# Designing a minibinder for the sheet face of a bacterial antibiotic biosynthesis monooxygenase

The binder covers a face of the target built mostly from β-strands. Hydrophobic side chains fill the middle, a cluster of lysines and an arginine lies to one side, and a strand running into the C-terminal loop offers backbone hydrogen bonds.

Target sequence: MVFVIIRMKAIPGKRKELLQTFSSLIGSIRTDKGCNRCDVCQSTEDENKILLLEEWDSQENLNLHLKSGRFRVIRGATNLLQEPFKMMFLKAFHPAGLEEN

Starting binder, 92 residues: MSEREREFERLRKEFAPEFREIAEAVAGSPELRRAFEEIVEEVLGVRFYGVISEDSDAEDIEDFFFVIAWVWGAAPASRVLDEVRREARRLQ

Backbone model:
Amino acid sequence: MVFVIIRMKAIPGKRKELLQTFSSLIGSIRTDKGCNRCDVCQSTEDENKILLLEEWDSQENLNLHLKSGRFRVIRGATNLLQEPFKMMFLKAFHPAGLEEN
Amino acid sequence: MSEREREFERLRKEFAPEFREIAEAVAGSPELRRAFEEIVEEVLGVRFYGVISEDSDAEDIEDFFFVIAWVWGAAPASRVLDEVRREARRLQ
């Protein structure tokens, strides 16, 4: 499993536009092959901090998402941000998953 | 909104300061960083790769705590926090 955390810090005054953009995208991202979950979360301590959380079944399916037109929209949202968004990738390997080798 | 999403929102409201505090401790201590990875694997029964690096800051680690809560729920996330806090006190 691969988890993606996309951290975005909205320019003050642009938070709602950023949230609307991602809220409209979540439904379609969830239908992509290999997407197990996709949620948008807003920080309770910093109203301009928004996380896009994604769970993918494989690196291959994640790579297809990263090249998609929907992800181009995410990259294009940079002009709504105080700084470039940060992506963190986390790979989890279940001990029971040893049988999947 | 799913049950996991509602539980995650409750966790954020109740424990956000604790996540921040512990994340800052982990970010400031190479020993606690190593222990943190071991604690996560023990509590969750999974192995992570590339979770924490020397370049990770406190905000990165805090966001990882939120992912734990998002994926596994509030109880496992709280156990990770408690174990990390205990280890931080031991190392002082």
């Amino acid at each position: 499993m691969v988890f993606v955390i996309i951290r975005m810090k909205a320019i003050p005054g642009k938070r709602k536009e950023l949230l609307q953009t991602f809220s409209s995208l979540i439904g379609s991202i969830r239908t992509d092959k290999g997407c197990n979950r996709c949620d948008v979360c807003q920080s309770t301590e910093d109203e301009n901090k928004i996380l896009l959380l994604e769970e993918w079944d494989s690196q291959e399916n994640l790579n297809l998402h990263l090249k998609s037109g929907r992800f181009r929209v995410i990259r294009g949202a940079t002009n709504l941000l105080q700084e470039p968004f940060k992506m963190m990738f986390l790979k989890a390997f279940h001990p029971a998953g040893l049988e999947e080798n | 909104m799913s049950e996991r999403e509602r539980e995650f929102e409750r966790l954020r409201k109740e424990f956000a300061p604790e996540f921040r505090e512990i994340a800052e401790a982990v970010a400031g201590s190479p020993e606690l960083r190593r222990a943190f990875e071991e604690i996560v694997e023990e509590v969750l029964g999974v192995r992570f790769y590339g979770v924490i690096s020397e370049d990770s800051d406190a905000e990165d680690i805090e966001d990882f705590f939120f992912v734990i809560a998002w994926v596994w729920g509030a109880a496992p996330a709280s156990r990770v926090l408690d174990e990390v806090r205990r280890e931080a006190r031991r190392l002082q």

Every structure and outcome here is a prediction, with no binding measurements behind it. The binder meets the target through helix 1, helix 3 and a loop spanning roughly positions 46 to 51. All substitutions are in the binder, and each variant is built on and compared with the current lead, initially the starting design.

## Helix 3 and the neighboring loop

What does V67->L do in the middle of helix 3, where valine rests on the target's I5? It brings a predicted gain, and the variant becomes the current lead. Leucine keeps I5 and also reaches target F3 and L90, although binder E5 loses a salt bridge to target R30. The longer side chain probably fills the hydrophobic center more completely.

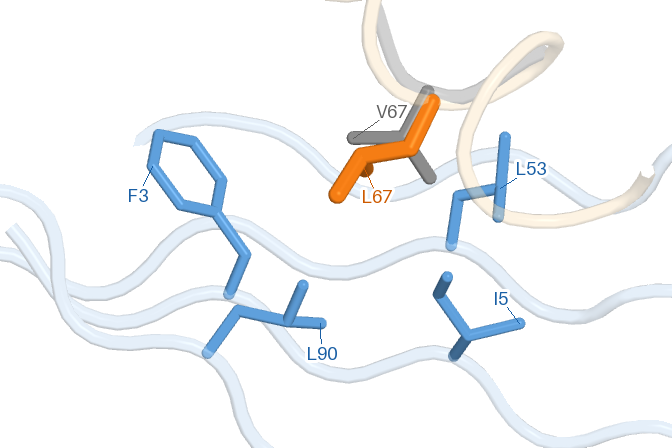
V67->L beside target F3, I5, L53 and L90, with the old side chain in gray, the new one in orange and target residues in blue. Here and below, any dashes link polar atoms that lie close in one sampled model; only those that persist from model to model count as bonds in the text.

How does F48->V fare, replacing a loop phenylalanine that lies against target F3, L90 and A92? The prediction is essentially unchanged, so the lead stays. Valine retains L90 and A92 but lets go of F3. Nearby, binder W72 picks up target L90 while binder F64 shifts from L90 to M88, a rearrangement that may compensate for the missing ring.

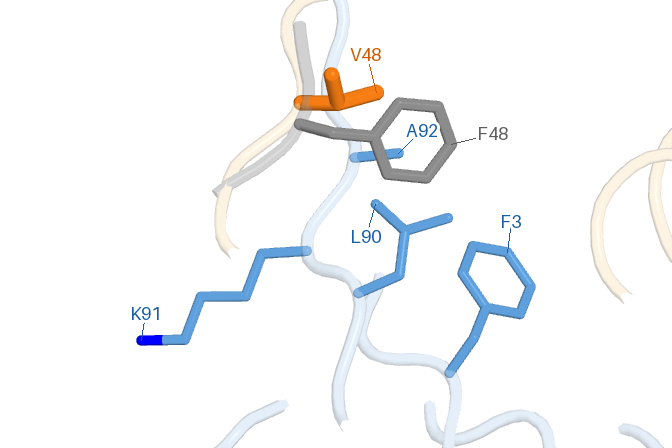
F48->V with target F3, L90, K91 and A92.

What follows from E5->G + W70->M? In helix 1, E5 sits near the like-charged target D39. In helix 3, W70 hydrogen-bonds to target D39 and, through a backbone interaction, R37, and it packs against both as well as L53, E54 and E55.

There is no clear predicted gain or loss. Glycine makes no lasting contact and methionine keeps only L53, while binder F8 and E9 find new partners. Those contacts and the removal of a repulsion might offset the lost tryptophan, but the two effects cannot be separated.

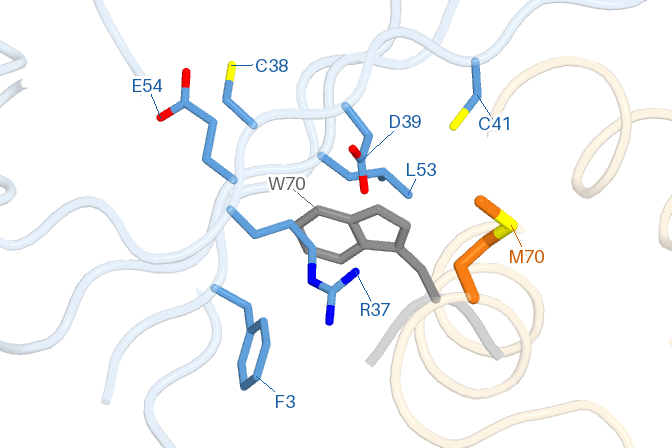
W70->M with target residues including R37, D39, L53 and E54.

Does R47->T matter, given that this loop arginine shares a backbone hydrogen bond with target F93? The variant comes out level with the lead. Threonine makes the same bond, as one would expect of an interaction between main chains.

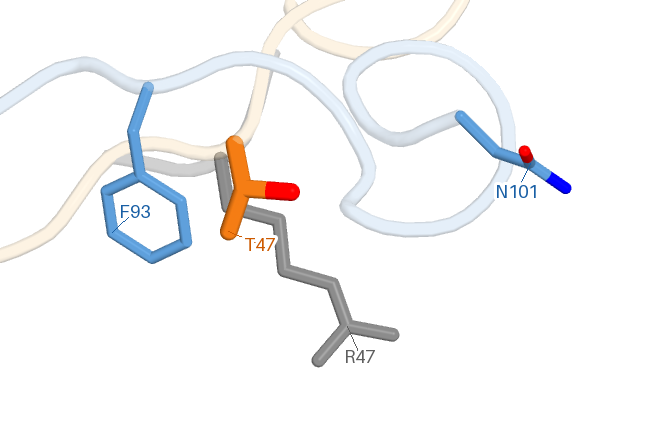
R47->T with target F93 and N101.

What about F64->R, where the helix 3 phenylalanine leans on target L90? The result is a predicted loss, and F64 stays. Arginine still touches L90, but binder V51 loses that residue and binder V46 loses target F93. A positive charge is probably a poor fit beside this hydrophobic patch, and it may unsettle the adjoining loop.

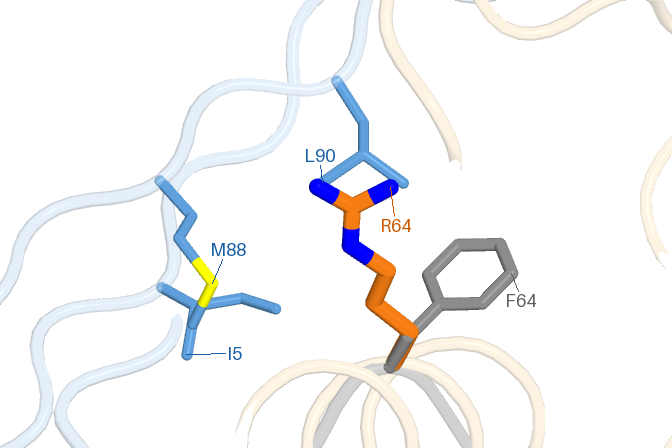
F64->R with target I5, M88 and L90.

## Helix 1, the loop and the charged flank

Helix 1 places R4 against the target's R37, positive beside positive, so what does R4->E do? It makes no appreciable difference to the prediction. Glutamate only grazes R37 and forms no salt bridge. Relief from repulsion may be balanced by lost packing, or this outlying position may simply count for little.

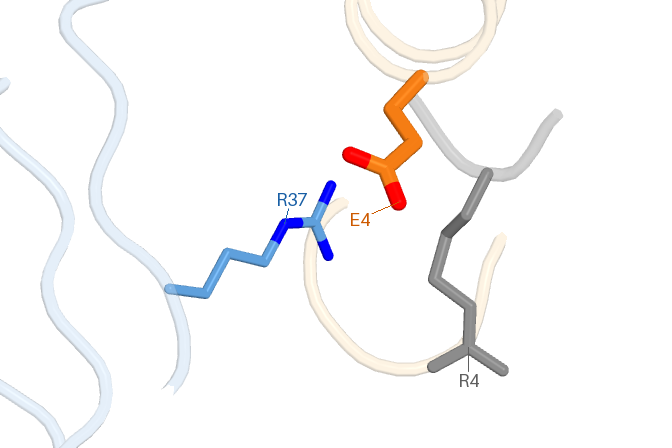
R4->E with target R37.

How does the loop take V46->I, at a valine that contacts target F93 and H94? The outcome is neutral. Isoleucine merely brushes target A92 through P95, and binder R4 slips off target R37. The extra carbon apparently finds no pocket to fill.

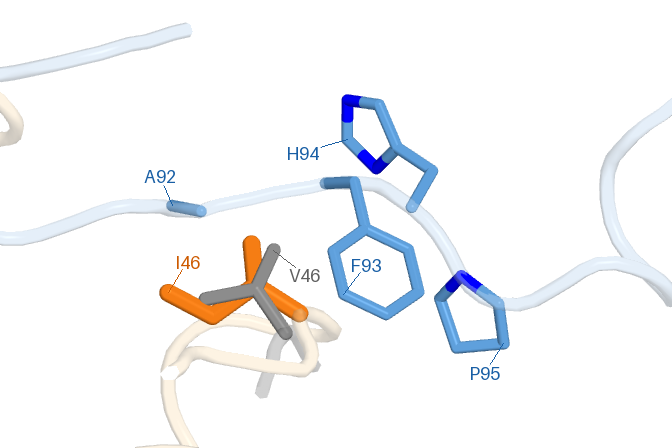
V46->I with target A92, F93, H94 and P95.

What comes of P17->S + V46->P + V71->I? P17 in helix 1 hardly reaches target E45, V46 rests on target F93 and H94, and V71 in helix 3 meets target F3. Together they yield neither a predicted gain nor a loss. Serine remains marginal, isoleucine keeps F3, and proline has no steady partner. This second result at position 46 suggests that its packing is dispensable.

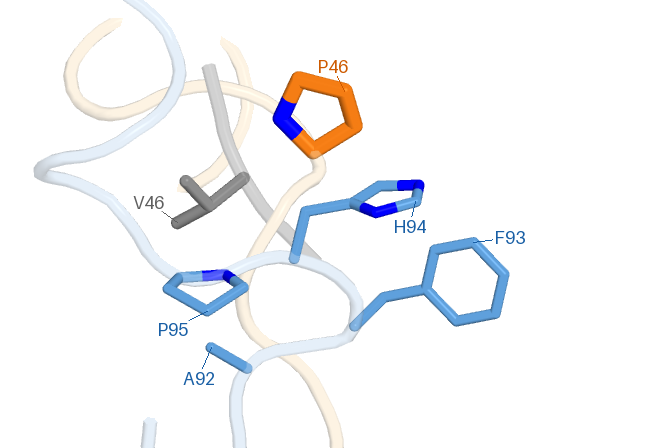
V46->P with target A92, F93, H94 and P95.

Next, what is the effect of F8->A + E59->D? F8 in helix 1 touches target C41, while E59 in helix 3 packs on target R7 and forms salt bridges with R7, K9 and K49. The variant is predicted to do about as well as the lead. Alanine loses contact, the shorter aspartate scarcely reaches R7, and binder K13 settles against target T44. The contacts do not explain why so much can go at so little cost, though binder D60 and D63 remain to face the positive cluster.

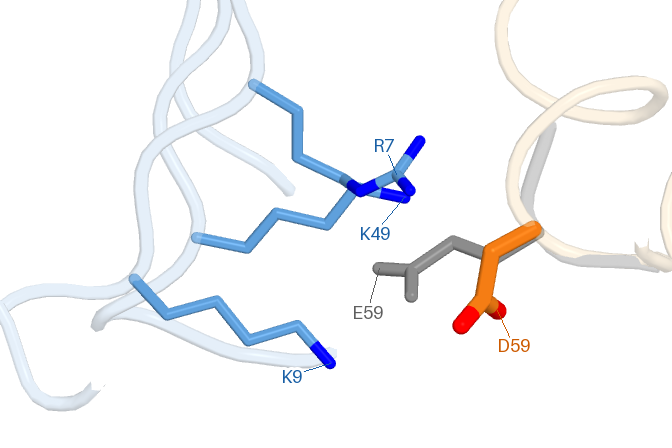
E59->D with target R7, K9 and K49.

What does A16->S change where a helix 1 alanine touches target E45? The prediction hardly moves. Serine hydrogen-bonds to E45, but a bond at the rim competes with water and probably adds little.

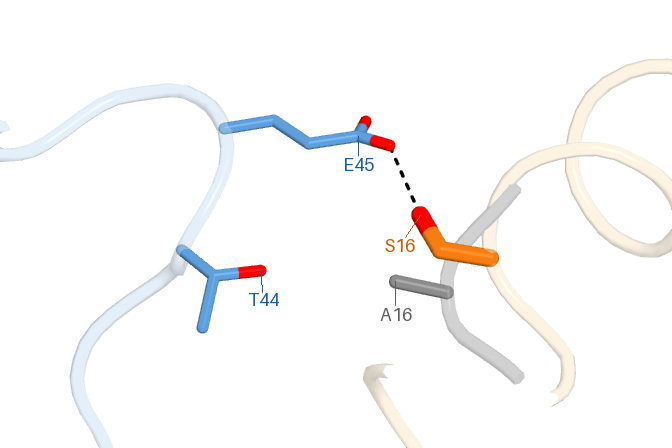
A16->S with target T44 and E45.

And Y49->W, at a loop tyrosine that packs on target F93 and pairs its backbone with target K91? This too matches the lead without displacing it. Tryptophan preserves both interactions, and its larger ring adds no new partner.

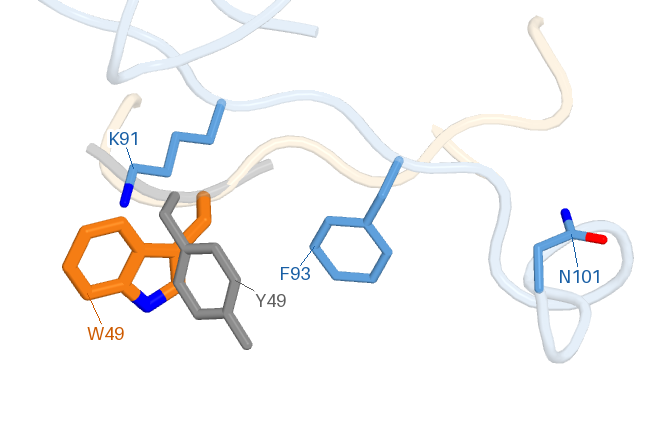
Y49->W with target K91, F93 and N101.

How does helix 3 respond to E59->F + D63->M? E59 bridges to target R7, K9 and K49, while D63 bridges to R7 and K49 and packs on target L51. The predicted loss is large, and the pair is discarded.

The binder can no longer be placed on the target with confidence, so no new contacts can be described. Replacing two acids with hydrophobic groups likely leaves the positive cluster short of partners. Since aspartate was tolerated at position 59 despite losing its salt bridges, D63 may matter more, but the bulk of F59 could also be responsible.

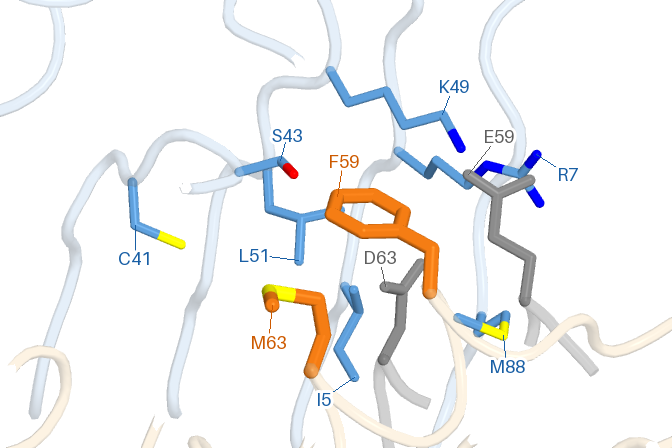
E59->F + D63->M with target residues including R7, K49 and L51.

## The rim and the hydrophobic center

What happens with Y49->E + W72->Y + A75->R? Y49 has its backbone bond to target K91 and its contact with F93, whereas W72 in helix 3 and A75 in helix 4 have no consistent target partner. A predicted gain follows, and all three substitutions enter the current lead.

Glutamate keeps both of tyrosine's interactions, Y72 and R75 stay clear of the target, and binder K13 gains target T44. These contacts offer no clear explanation. An acid near K91 or a more polar binder surface might help, but no single substitution can take the credit.

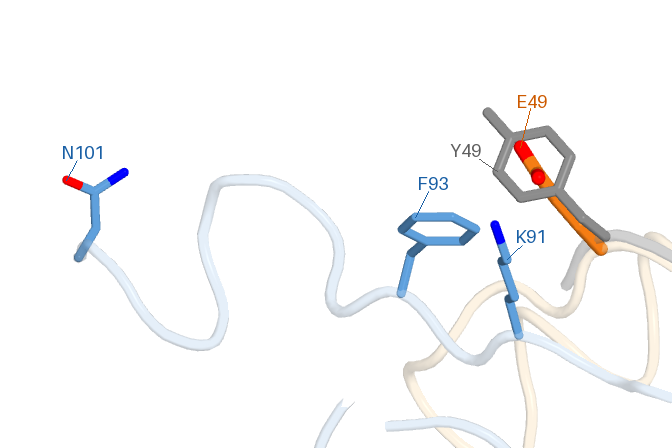
Y49->E with target K91, F93 and N101.

Does K13->S + A16->H + V51->F make a difference? In helix 1, K13 and A16 touch target T44 and E45 respectively, and in the loop V51 touches target L90. The predicted result is a tie, leaving the lead in place. Serine gives up T44, histidine and phenylalanine keep their predecessors' partners, and binder G45 gains a backbone hydrogen bond to target H94. These positions seem to accept side chains of quite different sizes.

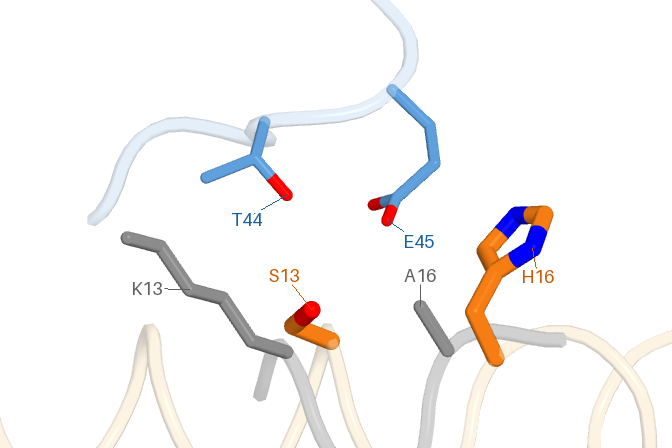
A16->H and K13->S with target T44 and E45.

Where does E59->Q + E62->K + V71->I lead? Along helix 3, E59 has its salt bridges to the target's positive cluster, E62 skims target K49, and V71 contacts target F3. No real change is predicted.

Glutamine hydrogen-bonds to target R7 and packs on R7 and K49, so a neutral polar group can apparently serve here. Lysine forms a salt bridge with target E45 but also approaches the like-charged K49, effects that may cancel. Isoleucine keeps F3, and binder E41 gains target P95.

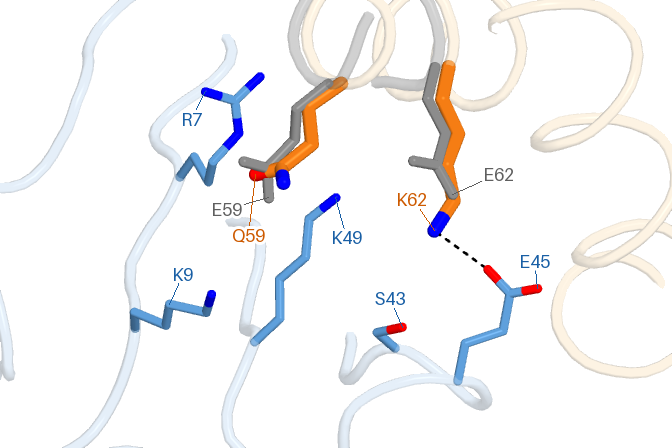
E59->Q and E62->K with target R7, K9, S43, E45 and K49.

What about R47->T + V71->A, combining the residue backbone-bonded to target F93 with the one resting on target F3? The pair performs on a par with the lead in the prediction. The backbone bond persists and alanine still touches F3, now joined by binder W70 and Y72, while contacts with target T44 and C38 lapse. The smaller residue may give its aromatic neighbors room to approach.

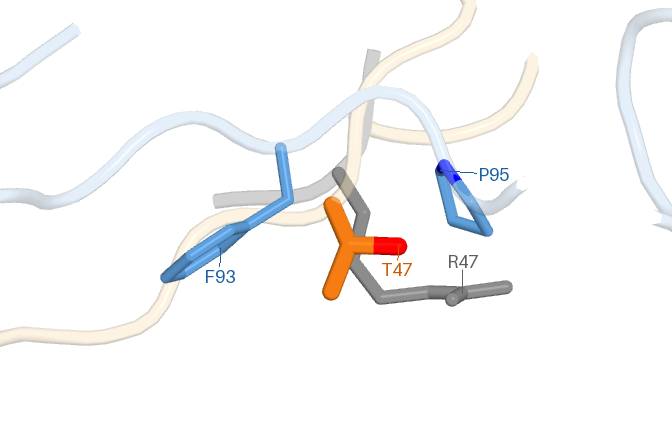
R47->T with target F93 and P95.

How does P17->Q + R47->K fare, with P17 at the fringe of target E45 and R47 bonded to target F93? Predicted binding holds steady, and neither substitution is kept. Glutamine stays peripheral. Lysine preserves the backbone bond and adds packing on target F93 and P95, while helix 1 loses target R37 and T44. Again, the side chain at position 47 seems to matter little.

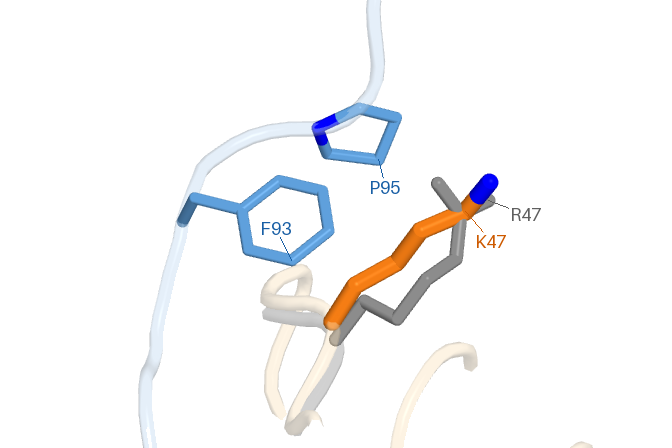
R47->K with target F93 and P95.

What results from F64->I + V71->A, where the old helix 3 residues contact target L90 and F3 respectively? The pair delivers a predicted gain and becomes the current lead. Both contacts survive, binder Y72 reaches target F3, and binder E49 packs on target K91, while helix 1 sheds packing on target Q42, T44 and E45.

Isoleucine keeps position 64 hydrophobic, unlike arginine, and may fit more snugly than phenylalanine. V71->A brought no gain alongside R47->T, which hints at a role for I64, but I64 was never tried alone and the two may work together.

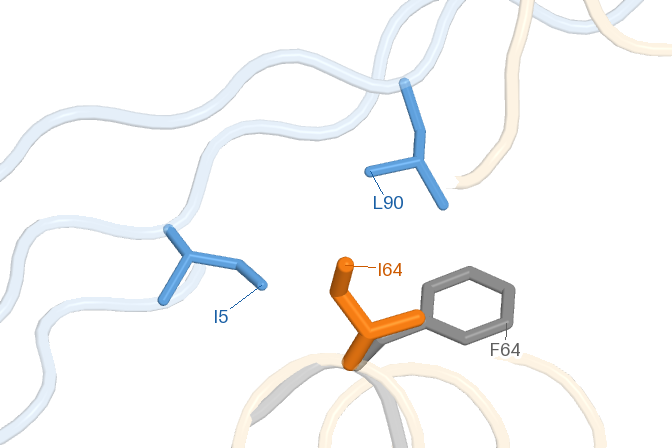
F64->I with target I5 and L90.

## What this target wants from a binder

The best design carries Y49->E + F64->I + V67->L + V71->A + W72->Y + A75->R. It shows a large predicted gain over the start, with a confidently modelled interface.

Final binder: MSEREREFERLRKEFAPEFREIAEAVAGSPELRRAFEEIVEEVLGVRFEGVISEDSDAEDIEDIFFLIAWAYGARPASRVLDEVRREARRLQ

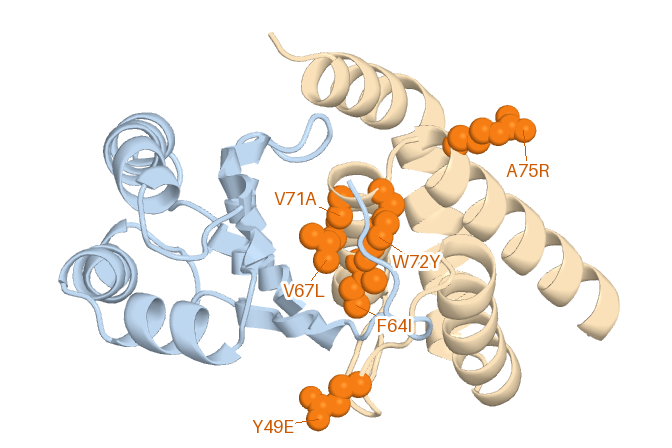
The final complex, with the target in pale blue, the binder in pale orange and side chains that differ from the start as orange spheres.

The predictions favor a hydrophobic helix 3 face over target F3, I5 and L90. Leucine at binder position 67 is the one substitution shown to help by itself. Isoleucine at 64 and alanine at 71 are favored as a pair, with Y72 alongside, whereas arginine at 64 is best avoided.

Opposite target R7, K9, K49 and K86, the modelled interface relies on binder E59, D60 and D63. Position 59 can also be aspartate or glutamine in the combinations tried, but making both 59 and 63 hydrophobic is strongly disfavored.

In the binder's loop, positions 47 and 49 hold backbone bonds to target F93 and K91 with a variety of side chains, and either phenylalanine or valine serves at 48. Binder W70 makes many contacts, though one variant does as well without it. Along helix 1, neither a charge reversal nor an added hydrogen bond brings a predicted gain, so the predictions favor fitting the hydrophobic center while keeping acidic partners for the positive cluster.